Side-chain changes in a nanobody against a BrnT family toxin

The site on this BrnT family toxin from Pyrodictiaceae sets an acidic helix beside aromatic side chains on loops and strands. A binder has to cover greasy surface while compensating nearby charges and backbone groups for the water they lose. Every structure described here, and every gain, loss or neutral effect, is a computational estimate and not a measurement.

Target sequence: MAACWYSLRVSRHARERMEERRVSLDEVLEALENPVQLVYDEEKDVYLALGVNDVAVVYAARGRVVEIVTVMRRGEYEALVGRLRGRRYRVVY

Starting nanobody (VHH): QVQLQESGGGLVQAGGSLRLSCAASGNIRSINSMGWYRQAPGKEREFVAAILPGGHTNYADSVKGRFTISRDNAKNTVYLQMNSLKPEDTAVYYCASNMGRYWGQGTQVTVSS

Numbering is sequential along each chain, not by an antibody scheme. All changes are in the binder, and each mutant is compared with the reference, the best design so far. At the start, binder S33, F47, A50 and M99 gather around target W5, while binder H56 lies along target A61, R62 and G63.

With S30->K and G35->R in CDR1, the variant's predicted grip on the target is far looser than before. Binder S30 only grazes target N34, P35 and Y93, and binder G35 just reaches target W5. The mutant has no reliable pose, so contacts cannot explain the loss. Arginine may be too large for the glycine's place, but neither change is tested alone.

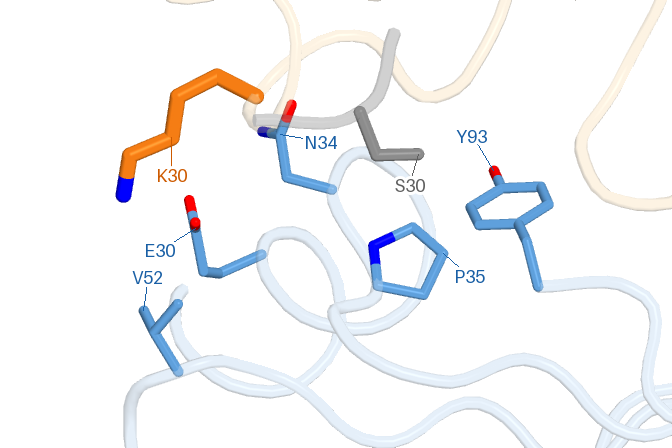
S30->K laid onto the earlier pose, with the old side chain gray, the new one orange, and target E30, N34, P35, V52 and Y93 blue. Throughout, dashed lines are the polar contacts of just the one model drawn; the text goes by what most predictions agree on, which may be fewer bonds.

The N58->V mutation in CDR2 boosts predicted affinity for the target. Asparagine hydrogen-bonds to the backbone of target W5 and rests against target R64. Valine keeps only the R64 contact, and the backbone bond from binder G54 to target Y47 also goes. A compact nonpolar group may suit the aliphatic part of R64 and cost less to bury than an amide. This mutant becomes the reference.

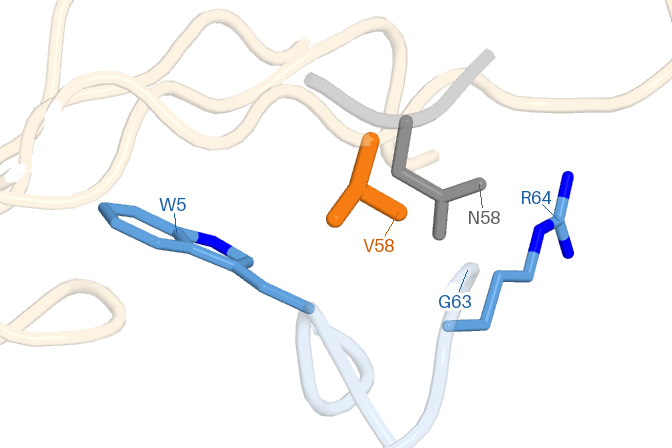
N58->V with target W5, G63 and R64.

In our computational screen, S33->A in CDR1 with M99->R in CDR3 is predicted to strengthen binding. Alanine gives up serine's side-chain hydrogen bond to target E33 but keeps the backbone bond, and sits against target W5 and E33. Methionine lies against target C4, W5, Y6 and E33, whereas arginine runs along target L29 and E33 and forms a salt bridge with E30. Binder N32 also gains contact with target N34, and binder W103 with target M1. Charge pairing with the acidic helix is a plausible benefit, though the changes are not separated here. Both carry forward.

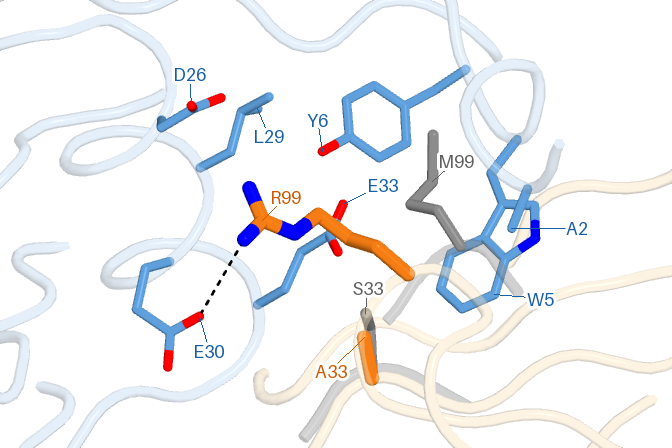
S33->A and M99->R with target W5, Y6, D26, L29, E30 and E33.

For the N32->Y variant, the modelled interface binds better. This CDR1 position stays against target N34 but stops hydrogen-bonding to it, and binder R29 loses its bond to the backbone of target P35. The contacts do not explain the gain, although a broad ring may cover the target loop more fully. The tyrosine joins the reference.

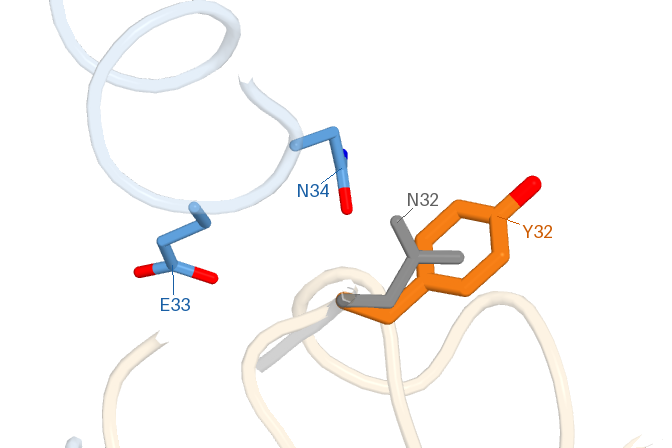
N32->Y beside target E33 and N34.

Binding is evaluated for L52->W with V58->I in CDR2, which together hurt it badly in the prediction. Leucine touches target Y6, while tryptophan also reaches target Y47, Y59, A61 and V66 and hydrogen-bonds to that Y59. Isoleucine adds target W5 and G63 to the R64 contact. However, the pose shifts. Despite some new contacts elsewhere, binder I31 leaves target Y93, binder Y32 leaves target N34, and binder A33 loses its backbone bond with target E33. The added bulk seems to lever CDR1 out of its seat.

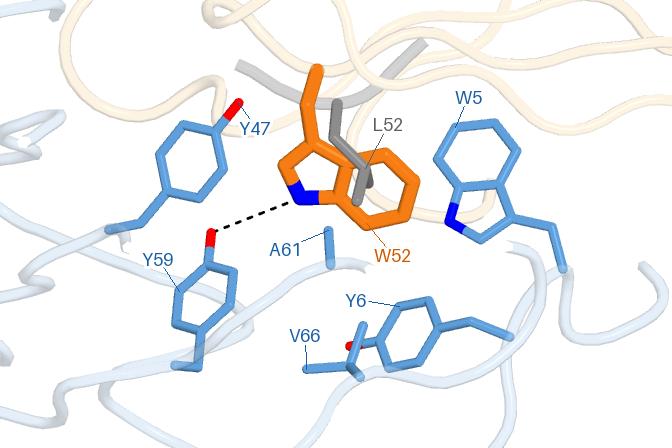
L52->W, with the old binder laid onto the new pose, among target Y6, Y47, Y59, A61 and V66.

The binder bearing H56->S is predicted to fall far short of the reference. The CDR2 histidine lies across target A61, R62 and G63 and hydrogen-bonds to the G63 backbone, while serine hardly reaches A61. Binder V58 picks up target W5, but binder K64 comes close to the likewise positive target R64. Serine is probably too short to replace either the ring's surface or its bond.

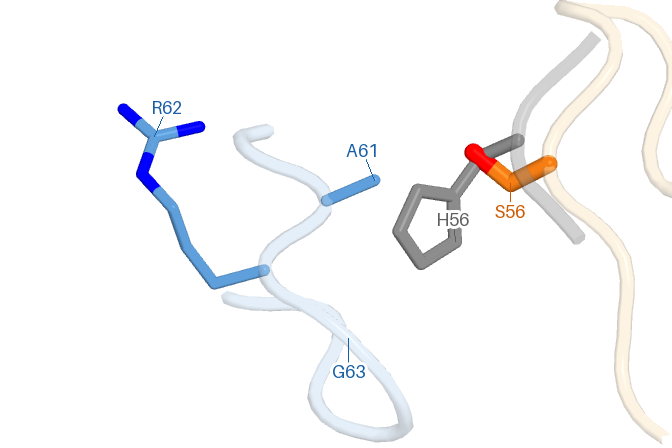
H56->S with target A61, R62 and G63.

The P53->Y variant's computed hold on the target is much looser than before. The CDR2 proline nests against target E33 and P35, and the mutant cannot be placed with confidence. Tyrosine may be too bulky, or the loop may depend on proline's restricted backbone.

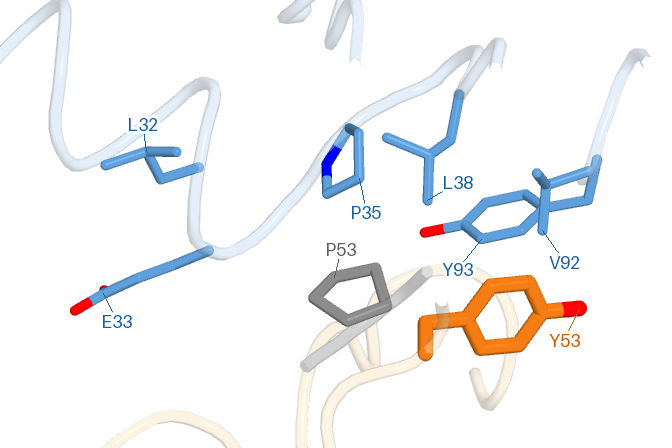
P53->Y among target L32, E33, P35, L38, V92 and Y93.

The S30->Y and S97->I pair compromises predicted affinity. In CDR1, tyrosine touches target N34, V36 and V52 but gives up serine's hydrogen bond to the N34 backbone. In CDR3, position 97 goes from no lasting contact to brushing target W5. Binder R99 also swaps its salt bridge with target D26 for one with E33. The lost polar contacts may outweigh the added surface, and either change could be responsible.

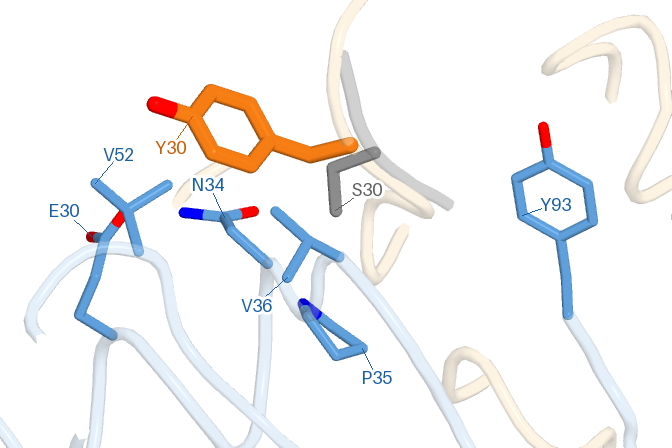
S30->Y with target N34, P35, V36 and V52.

In the screen, L52->R is predicted to weaken binding sharply. Leucine rests on the ring of target Y6, and the arginine mutant yields no trustworthy pose. Taken with the tryptophan mutant, this suggests that the position suits a nonpolar side chain of moderate size.

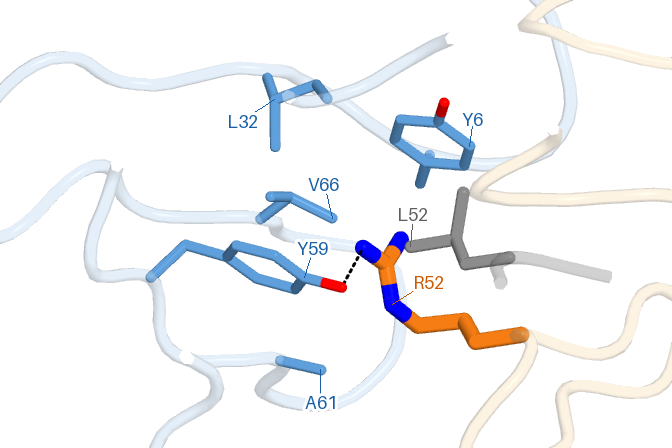
L52->R among target Y6, L32, Y59, A61 and V66.

For the A50->Y variant, the modelled interface binds worse. The CDR2 alanine touches target W5. Tyrosine reaches both W5 and Y6, but binder L52 loses its own contact with Y6. The ring appears to displace a neighbour that already serves this patch.

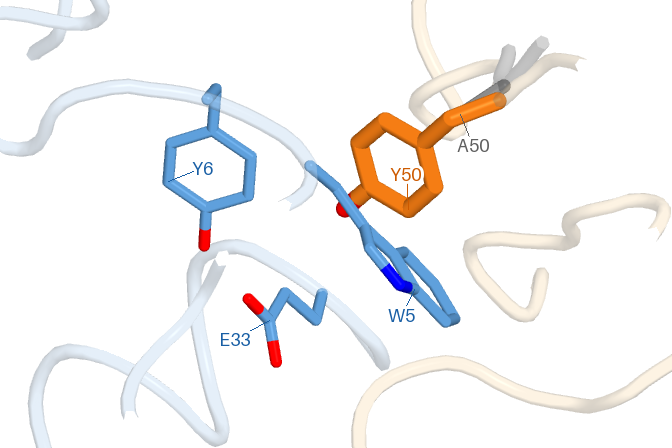
A50->Y with target W5, Y6 and E33.

Binding is evaluated for Y59->L, which is predicted to help. This binder residue, at the end of CDR2, only skims target R64 as either tyrosine or leucine. The contacts offer no explanation, and the effect may be indirect. The leucine is carried forward.

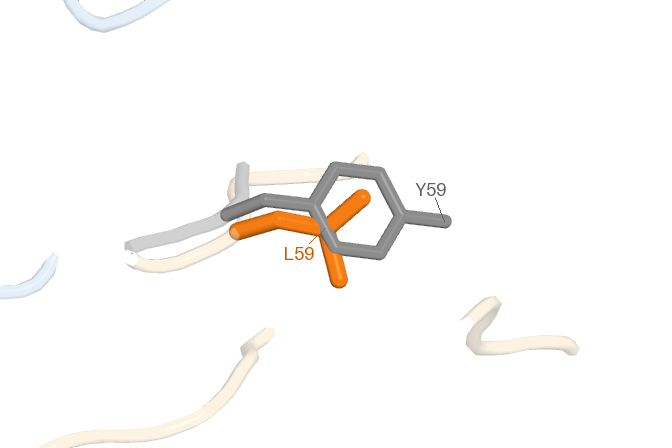
Binder Y59->L, with no target residue near enough to draw.

The binder bearing A33->H underperforms the reference by a wide computed margin. Histidine still touches target W5 and E33, but the backbone bond to E33 is gone. So are the hydrogen bonds from binder S30, I31 and Y37 to target N34, P35 and W5, respectively. Binder L52 and V58 gain contact with target W5, and binder R99 pairs with target E33, without making up the loss. A large side chain here probably pushes CDR1 away from the target backbone.

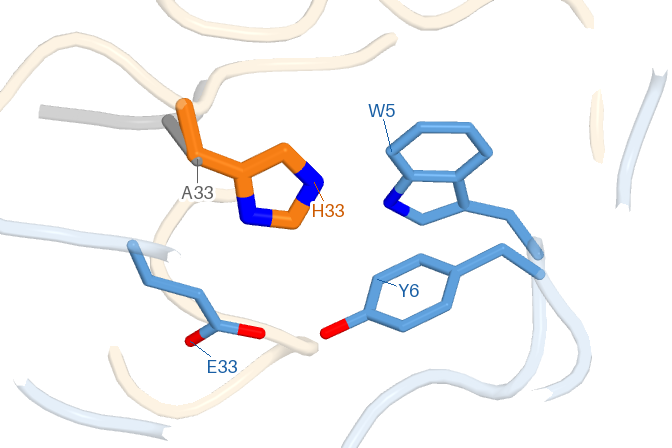
A33->H with target W5, Y6 and E33.

The P53->N variant's grip is expected to be far looser than that of the reference. Proline's fit against target E33 and P35 gives way to a complex with no dependable pose. Since a modest polar residue fares as poorly as tyrosine, proline's shape or rigidity is the likelier requirement.

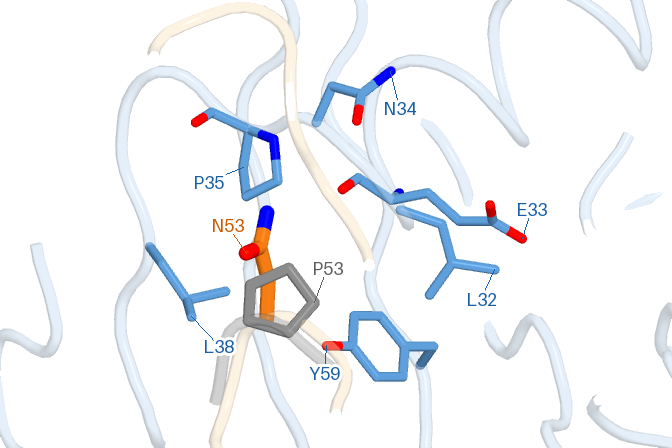
P53->N laid onto the earlier pose, near target L32, E33, N34 and P35.

The R101->L mutation in CDR3 lowers predicted affinity. Arginine forms a salt bridge with target E30, whereas leucine finds no steady partner. A hydrocarbon cannot pair with a carboxylate, which likely accounts for the loss.

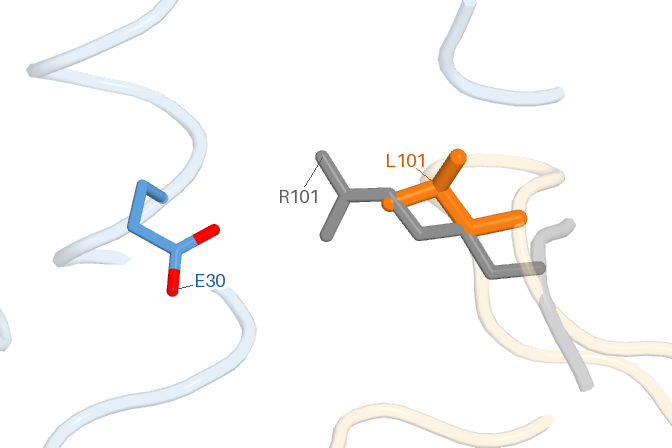
R101->L with target E30.

In our screen, A50->F is predicted to weaken binding. Like tyrosine, phenylalanine adds target Y6 to the W5 contact while binder L52 loses Y6. Binder N98 gains contact with target E33, and binder R99 loses its salt bridge to target E30. The similar outcomes point to ring bulk, rather than the hydroxyl, as the problem.

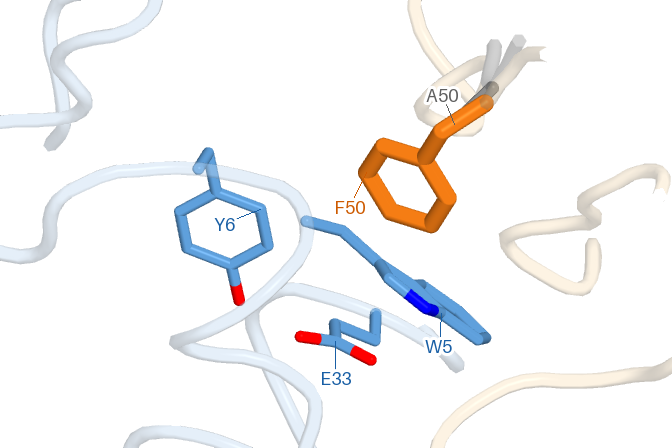
A50->F beside target W5, Y6 and E33.

For the G35->N variant, the modelled interface binds about the same. Where glycine scarcely meets target W5, asparagine presses against it and hydrogen-bonds to it. In return, binder framework residue Y37 loses both its bond and its contact with W5. Binder L52 moves from target Y6 to W5, which binder V58 now also touches. This looks like an even exchange of partners, and the reference keeps glycine.

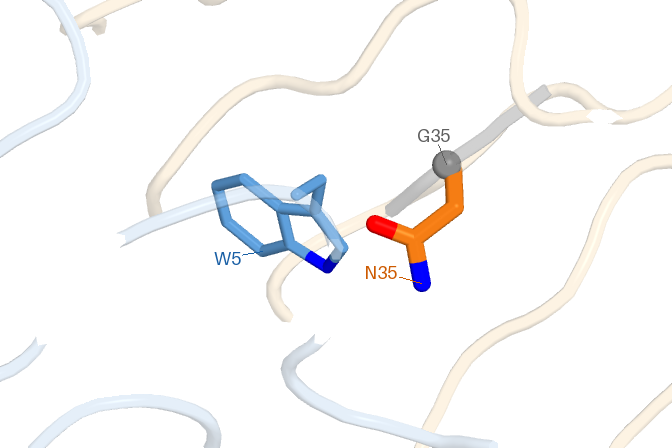
G35->N with target W5.

Binding is evaluated for R99->T, which is computed to hurt it severely. In the current reference, this arginine forms salt bridges with target D26 and E30, lies against E33 and makes a backbone bond with target M1. Threonine touches only target W5. It apparently lacks the reach and charge to engage the helix.

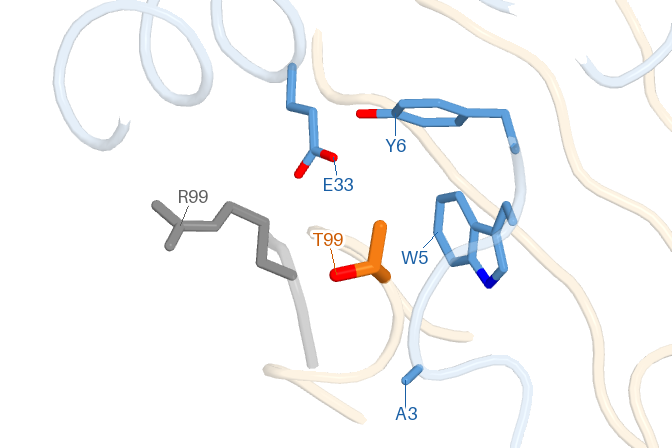
R99->T, with the old binder laid onto the new pose, near target A3, W5, Y6 and E33.

The binder bearing T57->H and R99->S is predicted to underperform the reference. Position 57 in CDR2 merely grazes target G63 either way. Serine loses the arginine's salt bridges and other contacts and just brushes target A2. Binder Y37 also lets go of target W5, binder L52 and V58 settle against it, and L52 leaves target Y6. Given the threonine result, losing arginine is the likely cause, though the contacts do not show why this drop is smaller.

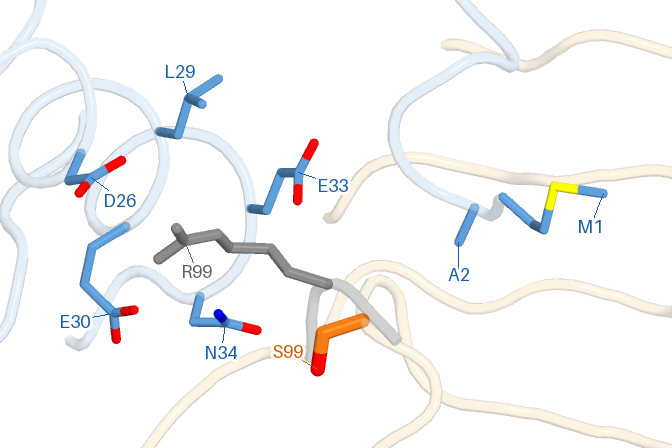
R99->S with target M1, A2, D26, E30 and E33.

With S30->R and N98->M, the predicted grip is looser than before. Arginine trades serine's bond to the backbone of target N34 for a salt bridge with target E30, and touches target N34 and V52. In CDR3, methionine trades asparagine's hydrogen bond to N34 for contact with target W5, Y6 and E33. Binder R99 loses its bridge to E30, and binder G54 its bond to target Y47. The new arginine may simply compete for an acid that is already paired, but the two effects are not separated.

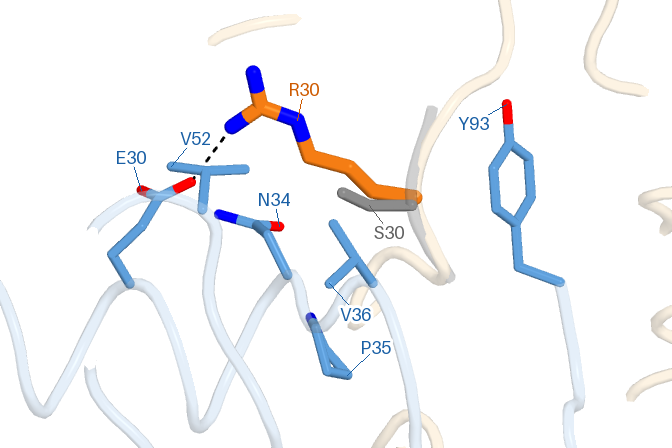
S30->R with target E30, N34, P35 and V52.

The best design overall carries N32->Y, S33->A, N58->V, Y59->L and M99->R. It is predicted to bind far better than the start, and its interface is modelled with confidence.

Final sequence: QVQLQESGGGLVQAGGSLRLSCAASGNIRSIYAMGWYRQAPGKEREFVAAILPGGHTVLADSVKGRFTISRDNAKNTVYLQMNSLKPEDTAVYYCASNRGRYWGQGTQVTVSS

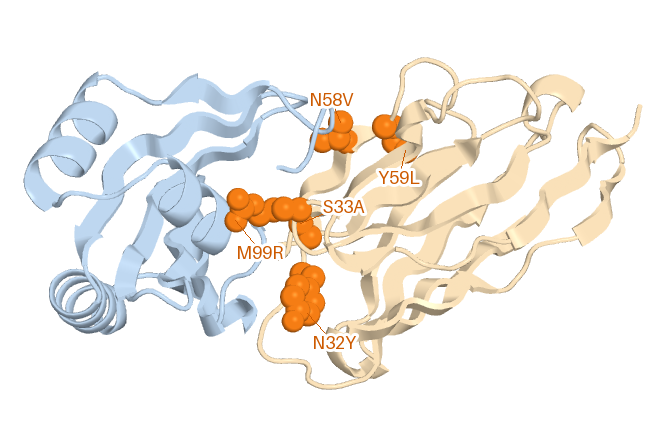
The whole final complex, with the target pale blue, the binder pale orange, and side chains that differ from the start as orange spheres.

The predictions favor long, positive side chains facing the acidic helix, with binder R99 pairing with target D26 and E30, and binder R101 with E30. Around target W5 and Y6 they favor small residues at binder positions 33 and 50 and leucine at 52, alongside the unchanged framework rings Y37 and F47. In CDR2 they also favor proline at 53, histidine at 56 against the target loop at G63, and valine at 58 against target R64. Binder Y32 and L59 are preferred for less clear reasons.

The computed results also favor keeping CDR1 close enough for binder S30, I31 and A33 to hydrogen-bond to the target backbone from E33 to P35. They argue against large side chains at binder positions 33, 50 and 52, replacing the proline, shortening the histidine, and removing either CDR3 arginine. On this target, a new contact that displaces an existing one tends to bring no predicted gain.